# Minibinder variants against a phosphoribosyltransferase domain-containing protein

The target was a phosphoribosyltransferase domain-containing protein from Candidatus Gottesmanbacteria.

Target sequence: MFQNRQSAGRQLAERLEEYRNNKETIVLAIPRGGVVVGKGICEELNLPLEAVSVKKLGAPFNPELAIGAVAMGGNRYIDWEMIKRINVDSQYLDPEVKSKLKETEERVKKYKIKLEHLLNFSNFILTDDGVATGATTKAALSVIVNLKITSNKKKKIILAVPVISNEVSRQLEKEVSKLIAIEKALDFGAVGQFYNEFHQIDDKEVVEILEKLRRY

Starting binder sequence: DEDSPSSLVRRALDDLEDILDDIGASPADRREFERLRRSYGDADPADLAAAILRLARRLRRSHEKKALAKADGMGARFDYVADLLERAIFKN

Nothing was measured experimentally; all structures and binding effects were computational predictions.

## 1. Asp72 to Asn

With binder Asp72 changed to Asn, the complex was predicted to be less stable. In the starting design, which served as the first template, this loop aspartate only grazed target Val176 and Ser177. The variant could not be placed reliably, so the contacts did not explain the cost of removing the charge. Asp72 stayed.

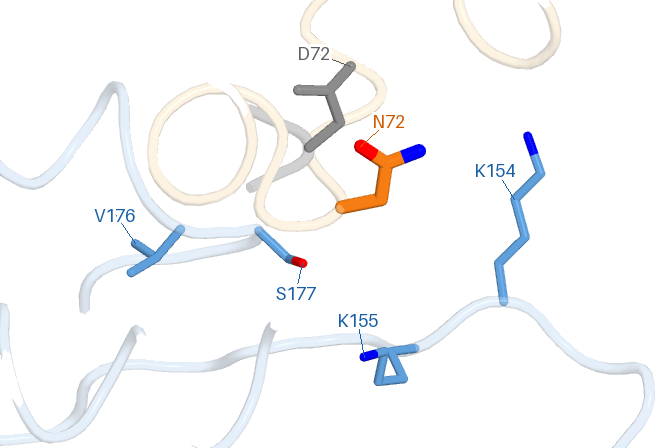
Binder Asp72 (gray) to Asn (orange), with target Lys154, Lys155, Val176 and Ser177 in blue. Each close-up shows one of several predicted models, with close polar atoms joined by dashes; the discussion ignores those that don't recur across predictions.

## 2. Phe90 to Met

Changing binder Phe90 to Met left predicted binding on par with the template. The phenylalanine, on helix 4, rested against target Trp80, Ser90 and Leu93. Methionine may have offered a comparable nonpolar surface, but the variant's pose was too uncertain to tell. The template was unchanged.

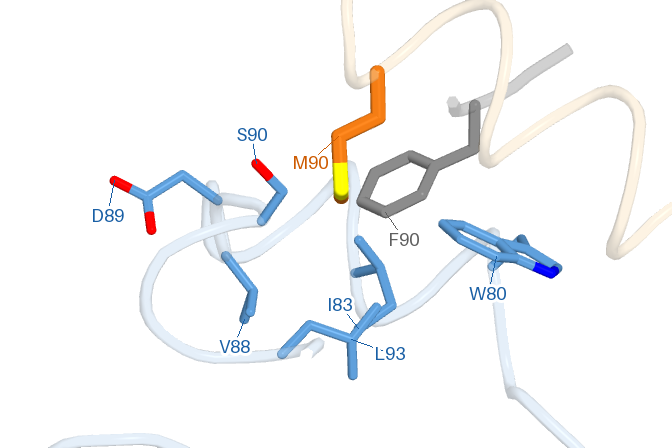
Binder Phe90 to Met, with target Trp80, Ile83, Val88, Asp89, Ser90 and Leu93.

## 3. Glu86 to Trp

In the Glu86 to Trp variant, modelled binding was weaker than in the template. Binder Glu86, on helix 4, lay against target Trp80 and formed a salt bridge with target Lys84. No dependable pose emerged for the variant, but a bulky, neutral ring could not have kept that charge pair, a plausible reason for the loss. Glu86 was retained.

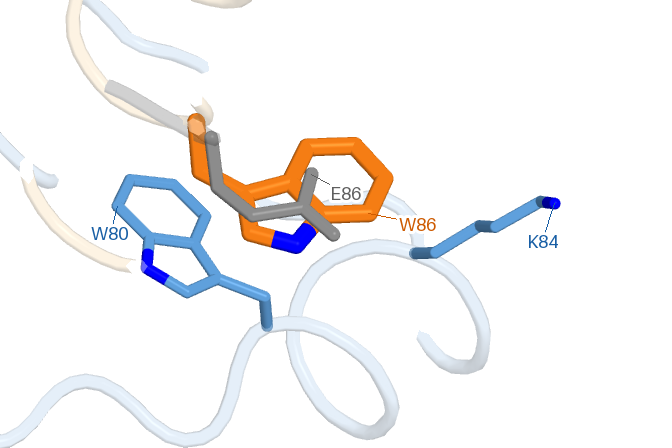
Binder Glu86 to Trp, with target Trp80 and Lys84.

## 4. Ala76 to Ile

Following the substitution of binder Ala76 to Ile, the target was predicted to be bound better than by the template. The alanine, near the start of helix 4, touched only target Glu175, to which its backbone also made a hydrogen bond. Isoleucine kept both interactions and reached target Leu141, Ser142 and Val145, probably filling a partly hydrophobic patch that a methyl group had left open.

The neighboring backbone hydrogen bonds also shifted: binder Gly73 and Gly75 left target Val176 and Lys174, respectively, for target Glu175. This variant became the template.

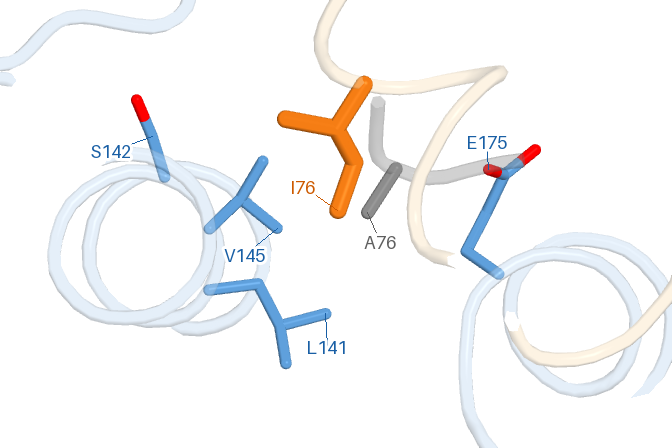
Binder Ala76 to Ile, with target Leu141, Ser142, Val145 and Glu175.

## 5. Glu86 to Ile

Once the binder acquired Glu86 to Ile, the computed complex was less stable. Isoleucine still leaned on target Trp80 but could not pair with target Lys84. New packing between binder Asp83 and target Arg76 apparently did not make up for the missing salt bridge, and the substitution was dropped.

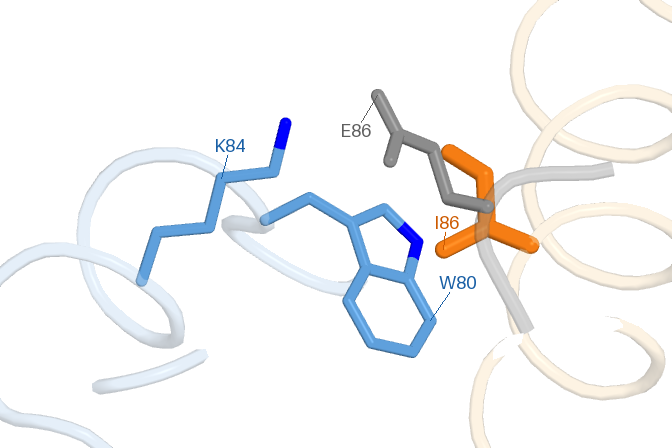
Binder Glu86 to Ile, with target Trp80 and Lys84.

## 6. Asp83 to Leu

With Asp83 to Leu, the binder was predicted to hold far more loosely than the template. Binder Asp83, in the middle of helix 4, sat against target Ile78 and Trp80 and was hydrogen-bonded to the tryptophan. A leucine side chain cannot form that bond, which may explain the loss, although the variant had no trustworthy pose. Asp83 stayed.

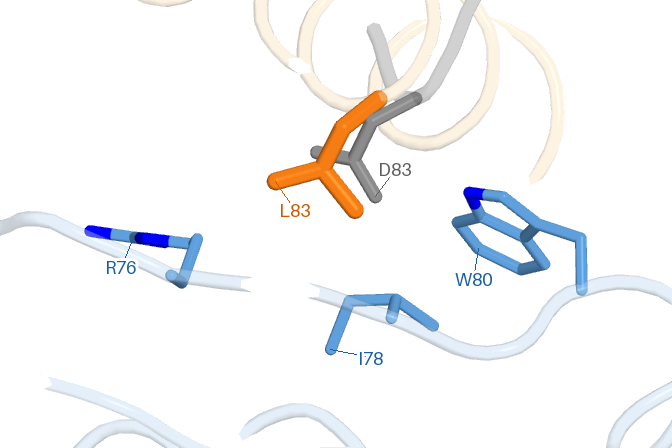
Binder Asp83 to Leu, with target Arg76, Ile78 and Trp80.

## 7. Ile76 to Tyr

In the Ile76 to Tyr variant, predicted binding was far weaker than in the template. Binder Ile76 had fitted against target Leu141, Ser142, Val145 and Glu175. The tyrosine could not be located with confidence, but its long, rigid ring was perhaps too large for a site that suited a branched aliphatic group. Ile76 was kept.

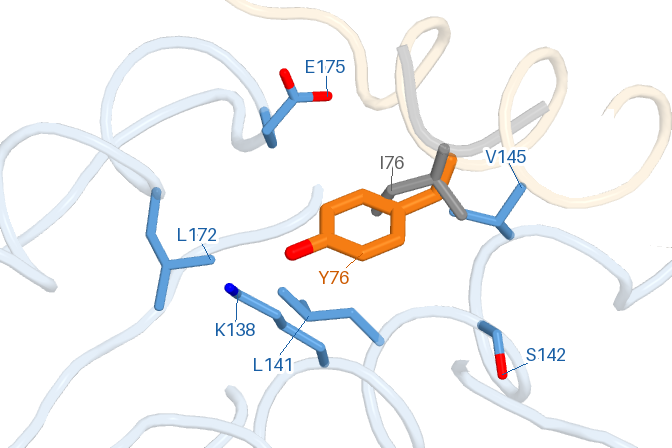
Binder Ile76 to Tyr, with target Lys138, Leu141, Ser142, Val145, Leu172 and Glu175.

## 8. Phe90 to Met

Following Phe90 to Met, now in a binder carrying Ile76, the target was expected to be bound better than by the template. Here the phenylalanine contacted target Trp80, Ile83, Val88, Asp89 and Ser90. Methionine gave up target Ile83 and Val88 and reached target Leu93. Nearby, target Arg76 gained a salt bridge with binder Asp83 and packing from binder Arg87.

The flexible side chain may have let helix 4 settle more favorably. Since the same substitution had been neutral in variant 2, its benefit seemed to depend on binder Ile76. This variant became the template.

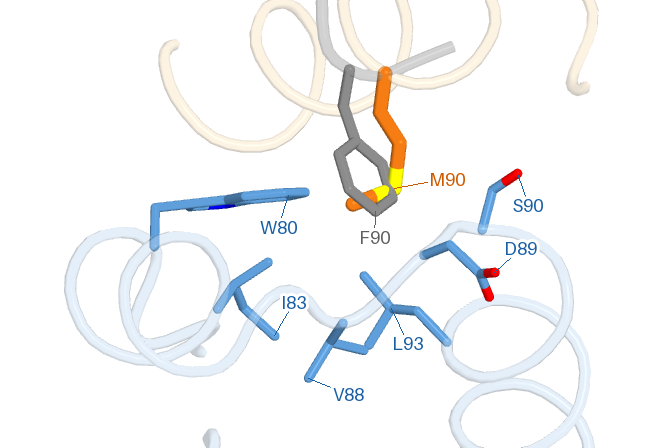
Binder Phe90 to Met, with target Trp80, Ile83, Val88, Asp89, Ser90 and Leu93.

## 9. Arg87 to Lys

With binder Arg87 changed to Lys, the complex was predicted to be less stable. This helix 4 arginine lay against target Trp80 and, despite their shared charge, target Arg76. Lysine kept the tryptophan contact and gained a salt bridge with target Asp94, but remained near target Arg76 without packing against it. The salt bridge from binder Asp83 to target Arg76 also disappeared. Arginine's broad, flat end group probably supported this cluster in a way that charge alone could not, and Arg87 stayed.

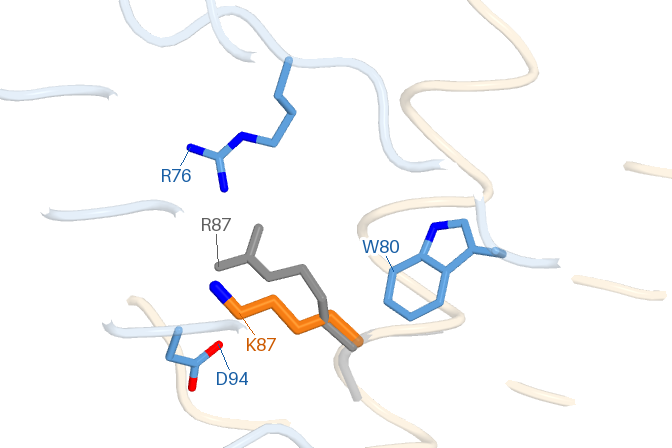
Binder Arg87 to Lys, with target Arg76, Trp80 and Asp94.

## 10. Lys91 to His

Changing binder Lys91 to His gave tighter modelled binding than the template. Near the end of helix 4, the lysine's salt bridge with target Asp94 was replaced by a histidine hydrogen bond to the same residue. That exchange did not by itself explain the gain, though a shorter, less flexible side chain may cost less to hold in place. His91 was carried forward.

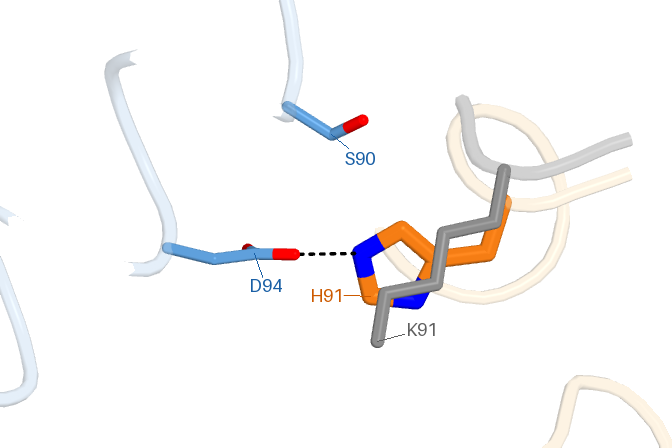
Binder Lys91 to His, with target Ser90 and Asp94.

## 11. Asp83 to Leu

In the Asp83 to Leu variant of the updated template, computed binding was far weaker. Binder Asp83 now touched target Arg76 and Trp80, with a salt bridge to the first and a hydrogen bond to the second. As in variant 6, leucine gave no reliable pose. A large loss in both backgrounds suggested that the site needed the carboxylate's polar interactions, and the template kept Asp83.

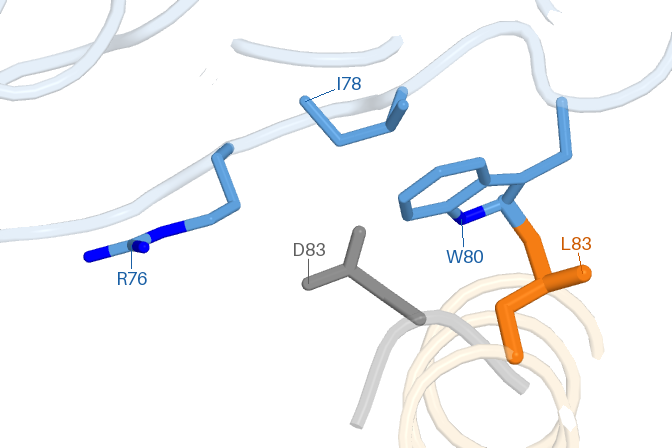
Binder Asp83 to Leu, with target Arg76, Ile78 and Trp80.

## 12. Glu86 to Leu

Following the substitution of binder Glu86 to Leu, the target was predicted to be bound far worse than by the template. Leucine preserved the contact with target Trp80 but not the salt bridge to target Lys84. Binder Asp83 also lost its salt bridge with target Arg76 and its packing against target Trp80. This wider disturbance may explain why leucine cost more than isoleucine had, although the templates differed. The variant was set aside.

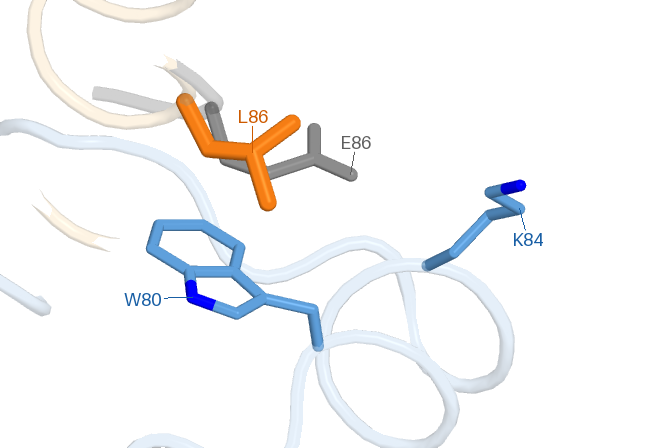
Binder Glu86 to Leu, with target Trp80 and Lys84.

## 13. Ala71 to Glu

Once the binder acquired Ala71 to Glu, the modelled complex was more stable. The loop alanine had rested on target Val176, whereas the glutamate made no persistent target contact. Its neighbor, binder Asp72, gained a hydrogen bond to the backbone of target Ile157 and packing against target Ile157 and Val176. The benefit therefore seemed indirect, perhaps arising from a repositioned loop. This variant became the template.

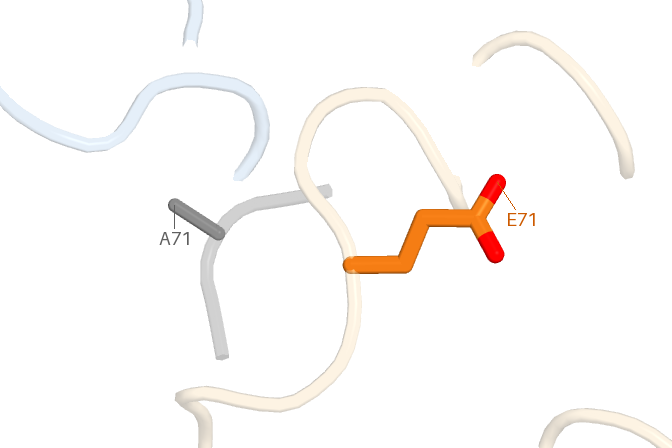
Binder Ala71 to Glu, with the old binder laid onto the new pose and no target residue close enough to draw.

## 14. Ile76 to Thr

With Ile76 to Thr, the binder's predicted hold was looser than the template's. Threonine kept contact with target Ser142 and Val145 and added a hydrogen bond to target Glu175, but no longer reached target Leu141. As with alanine, a smaller side chain seemed to leave the nonpolar patch underfilled, and the extra polar bond did not compensate. Binder Ile76 was retained.

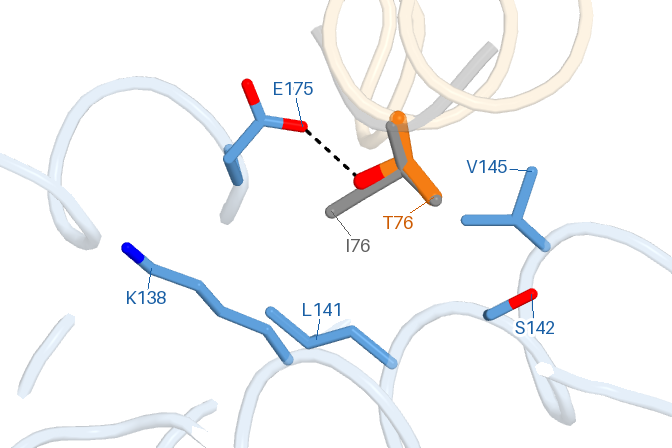
Binder Ile76 to Thr, with target Lys138, Leu141, Ser142, Val145 and Glu175.

## 15. Gly75 to Ala

In the Gly75 to Ala variant, binding was computed to be weaker than in the template. At the start of binder helix 4, alanine kept the glycine's backbone hydrogen bond to target Glu175 and also pressed against that residue. However, target Glu175 lost its salt bridge with binder Arg60 and its hydrogen bond to the backbone of binder Ile76. The added methyl group probably nudged the glutamate away from those partners. Gly75 stayed.

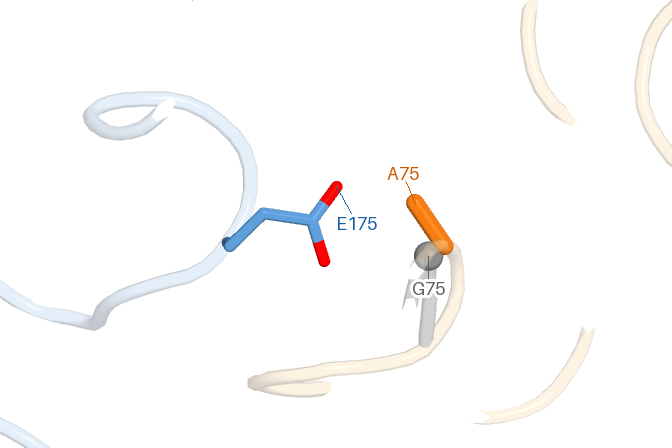
Binder Gly75 to Ala, with target Glu175.

## 16. Glu86 to Lys

Following the substitution of binder Glu86 to Lys, the target was expected to be bound far worse than by the template. Lysine still lay against target Trp80, but put a positive charge where target Lys84 had had an acidic partner. Elsewhere, binder Arg60 lost its salt bridge to target Glu175, and binder Asp3 and Arg11 approached the like charges of target Asp94 and Arg76, respectively. The charge reversal appeared to unsettle the wider interface and was not kept.

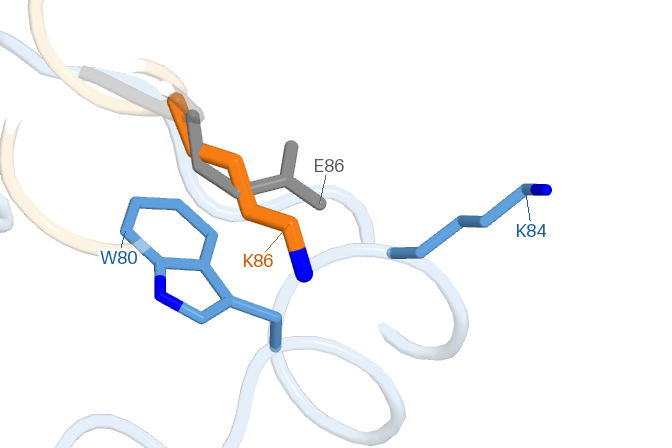
Binder Glu86 to Lys, with target Trp80 and Lys84.

## 17. Met90 to Asn

With binder Met90 changed to Asn, the complex was predicted to be far less stable. Methionine had spanned target Trp80, Asp89, Ser90 and Leu93, while asparagine only brushed the tryptophan. Binder His91 also lost its hydrogen bond to target Asp94. Asparagine was probably too short and polar for this surface, and Met90 remained.

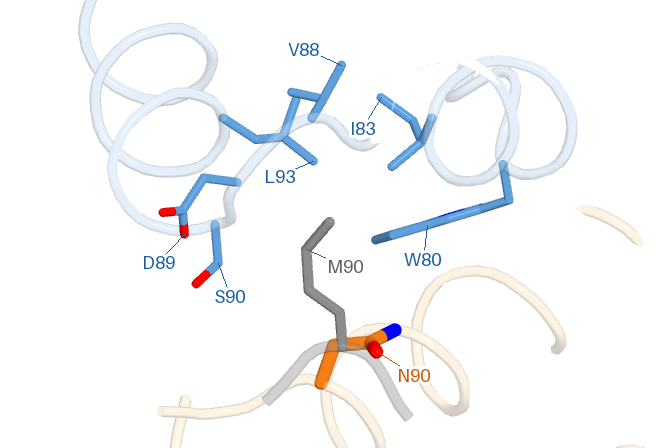
Binder Met90 to Asn, with target Trp80, Ile83, Val88, Asp89, Ser90 and Leu93.

## The resulting design

The best design combined Ala71 to Glu, Ala76 to Ile, Phe90 to Met and Lys91 to His, and was predicted to bind far better than the starting binder, with a confidently modelled interface.

Final binder sequence: DEDSPSSLVRRALDDLEDILDDIGASPADRREFERLRRSYGDADPADLAAAILRLARRLRRSHEKKALAKEDGMGIRFDYVADLLERAIMHN

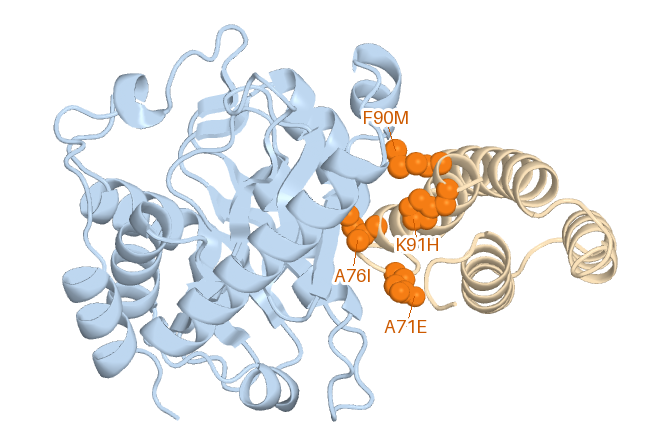
The whole final complex, with the target pale blue, the binder pale orange and the side chains that differ from the start as orange spheres.

## What the predictions favored

Binder helix 4 carried most of the interface, and the predictions favored a well-fitted nonpolar side chain near each end. At binder position 76, isoleucine covered target Leu141, Ser142 and Val145, and did better than the smaller alanine and threonine or the bulkier tyrosine. At binder position 90, methionine suited target Trp80 and Leu93, surpassing phenylalanine once Ile76 was present, while the short, polar asparagine did far worse.

Between these anchors, the predictions favored charged residues around target Trp80: binder Asp83 paired with target Arg76, binder Glu86 paired with target Lys84, and arginine rather than lysine at binder position 87. Hydrophobic replacements for either acid, and charge reversal at position 86, were changes to avoid.

At the edges, the favored binder had histidine at position 91 to meet target Asp94, and glutamate at 71 beside an aspartate at 72 that engaged the backbone of target Ile157. It also kept glycine at 75, where even a methyl group appeared to disturb the bonds holding target Glu175.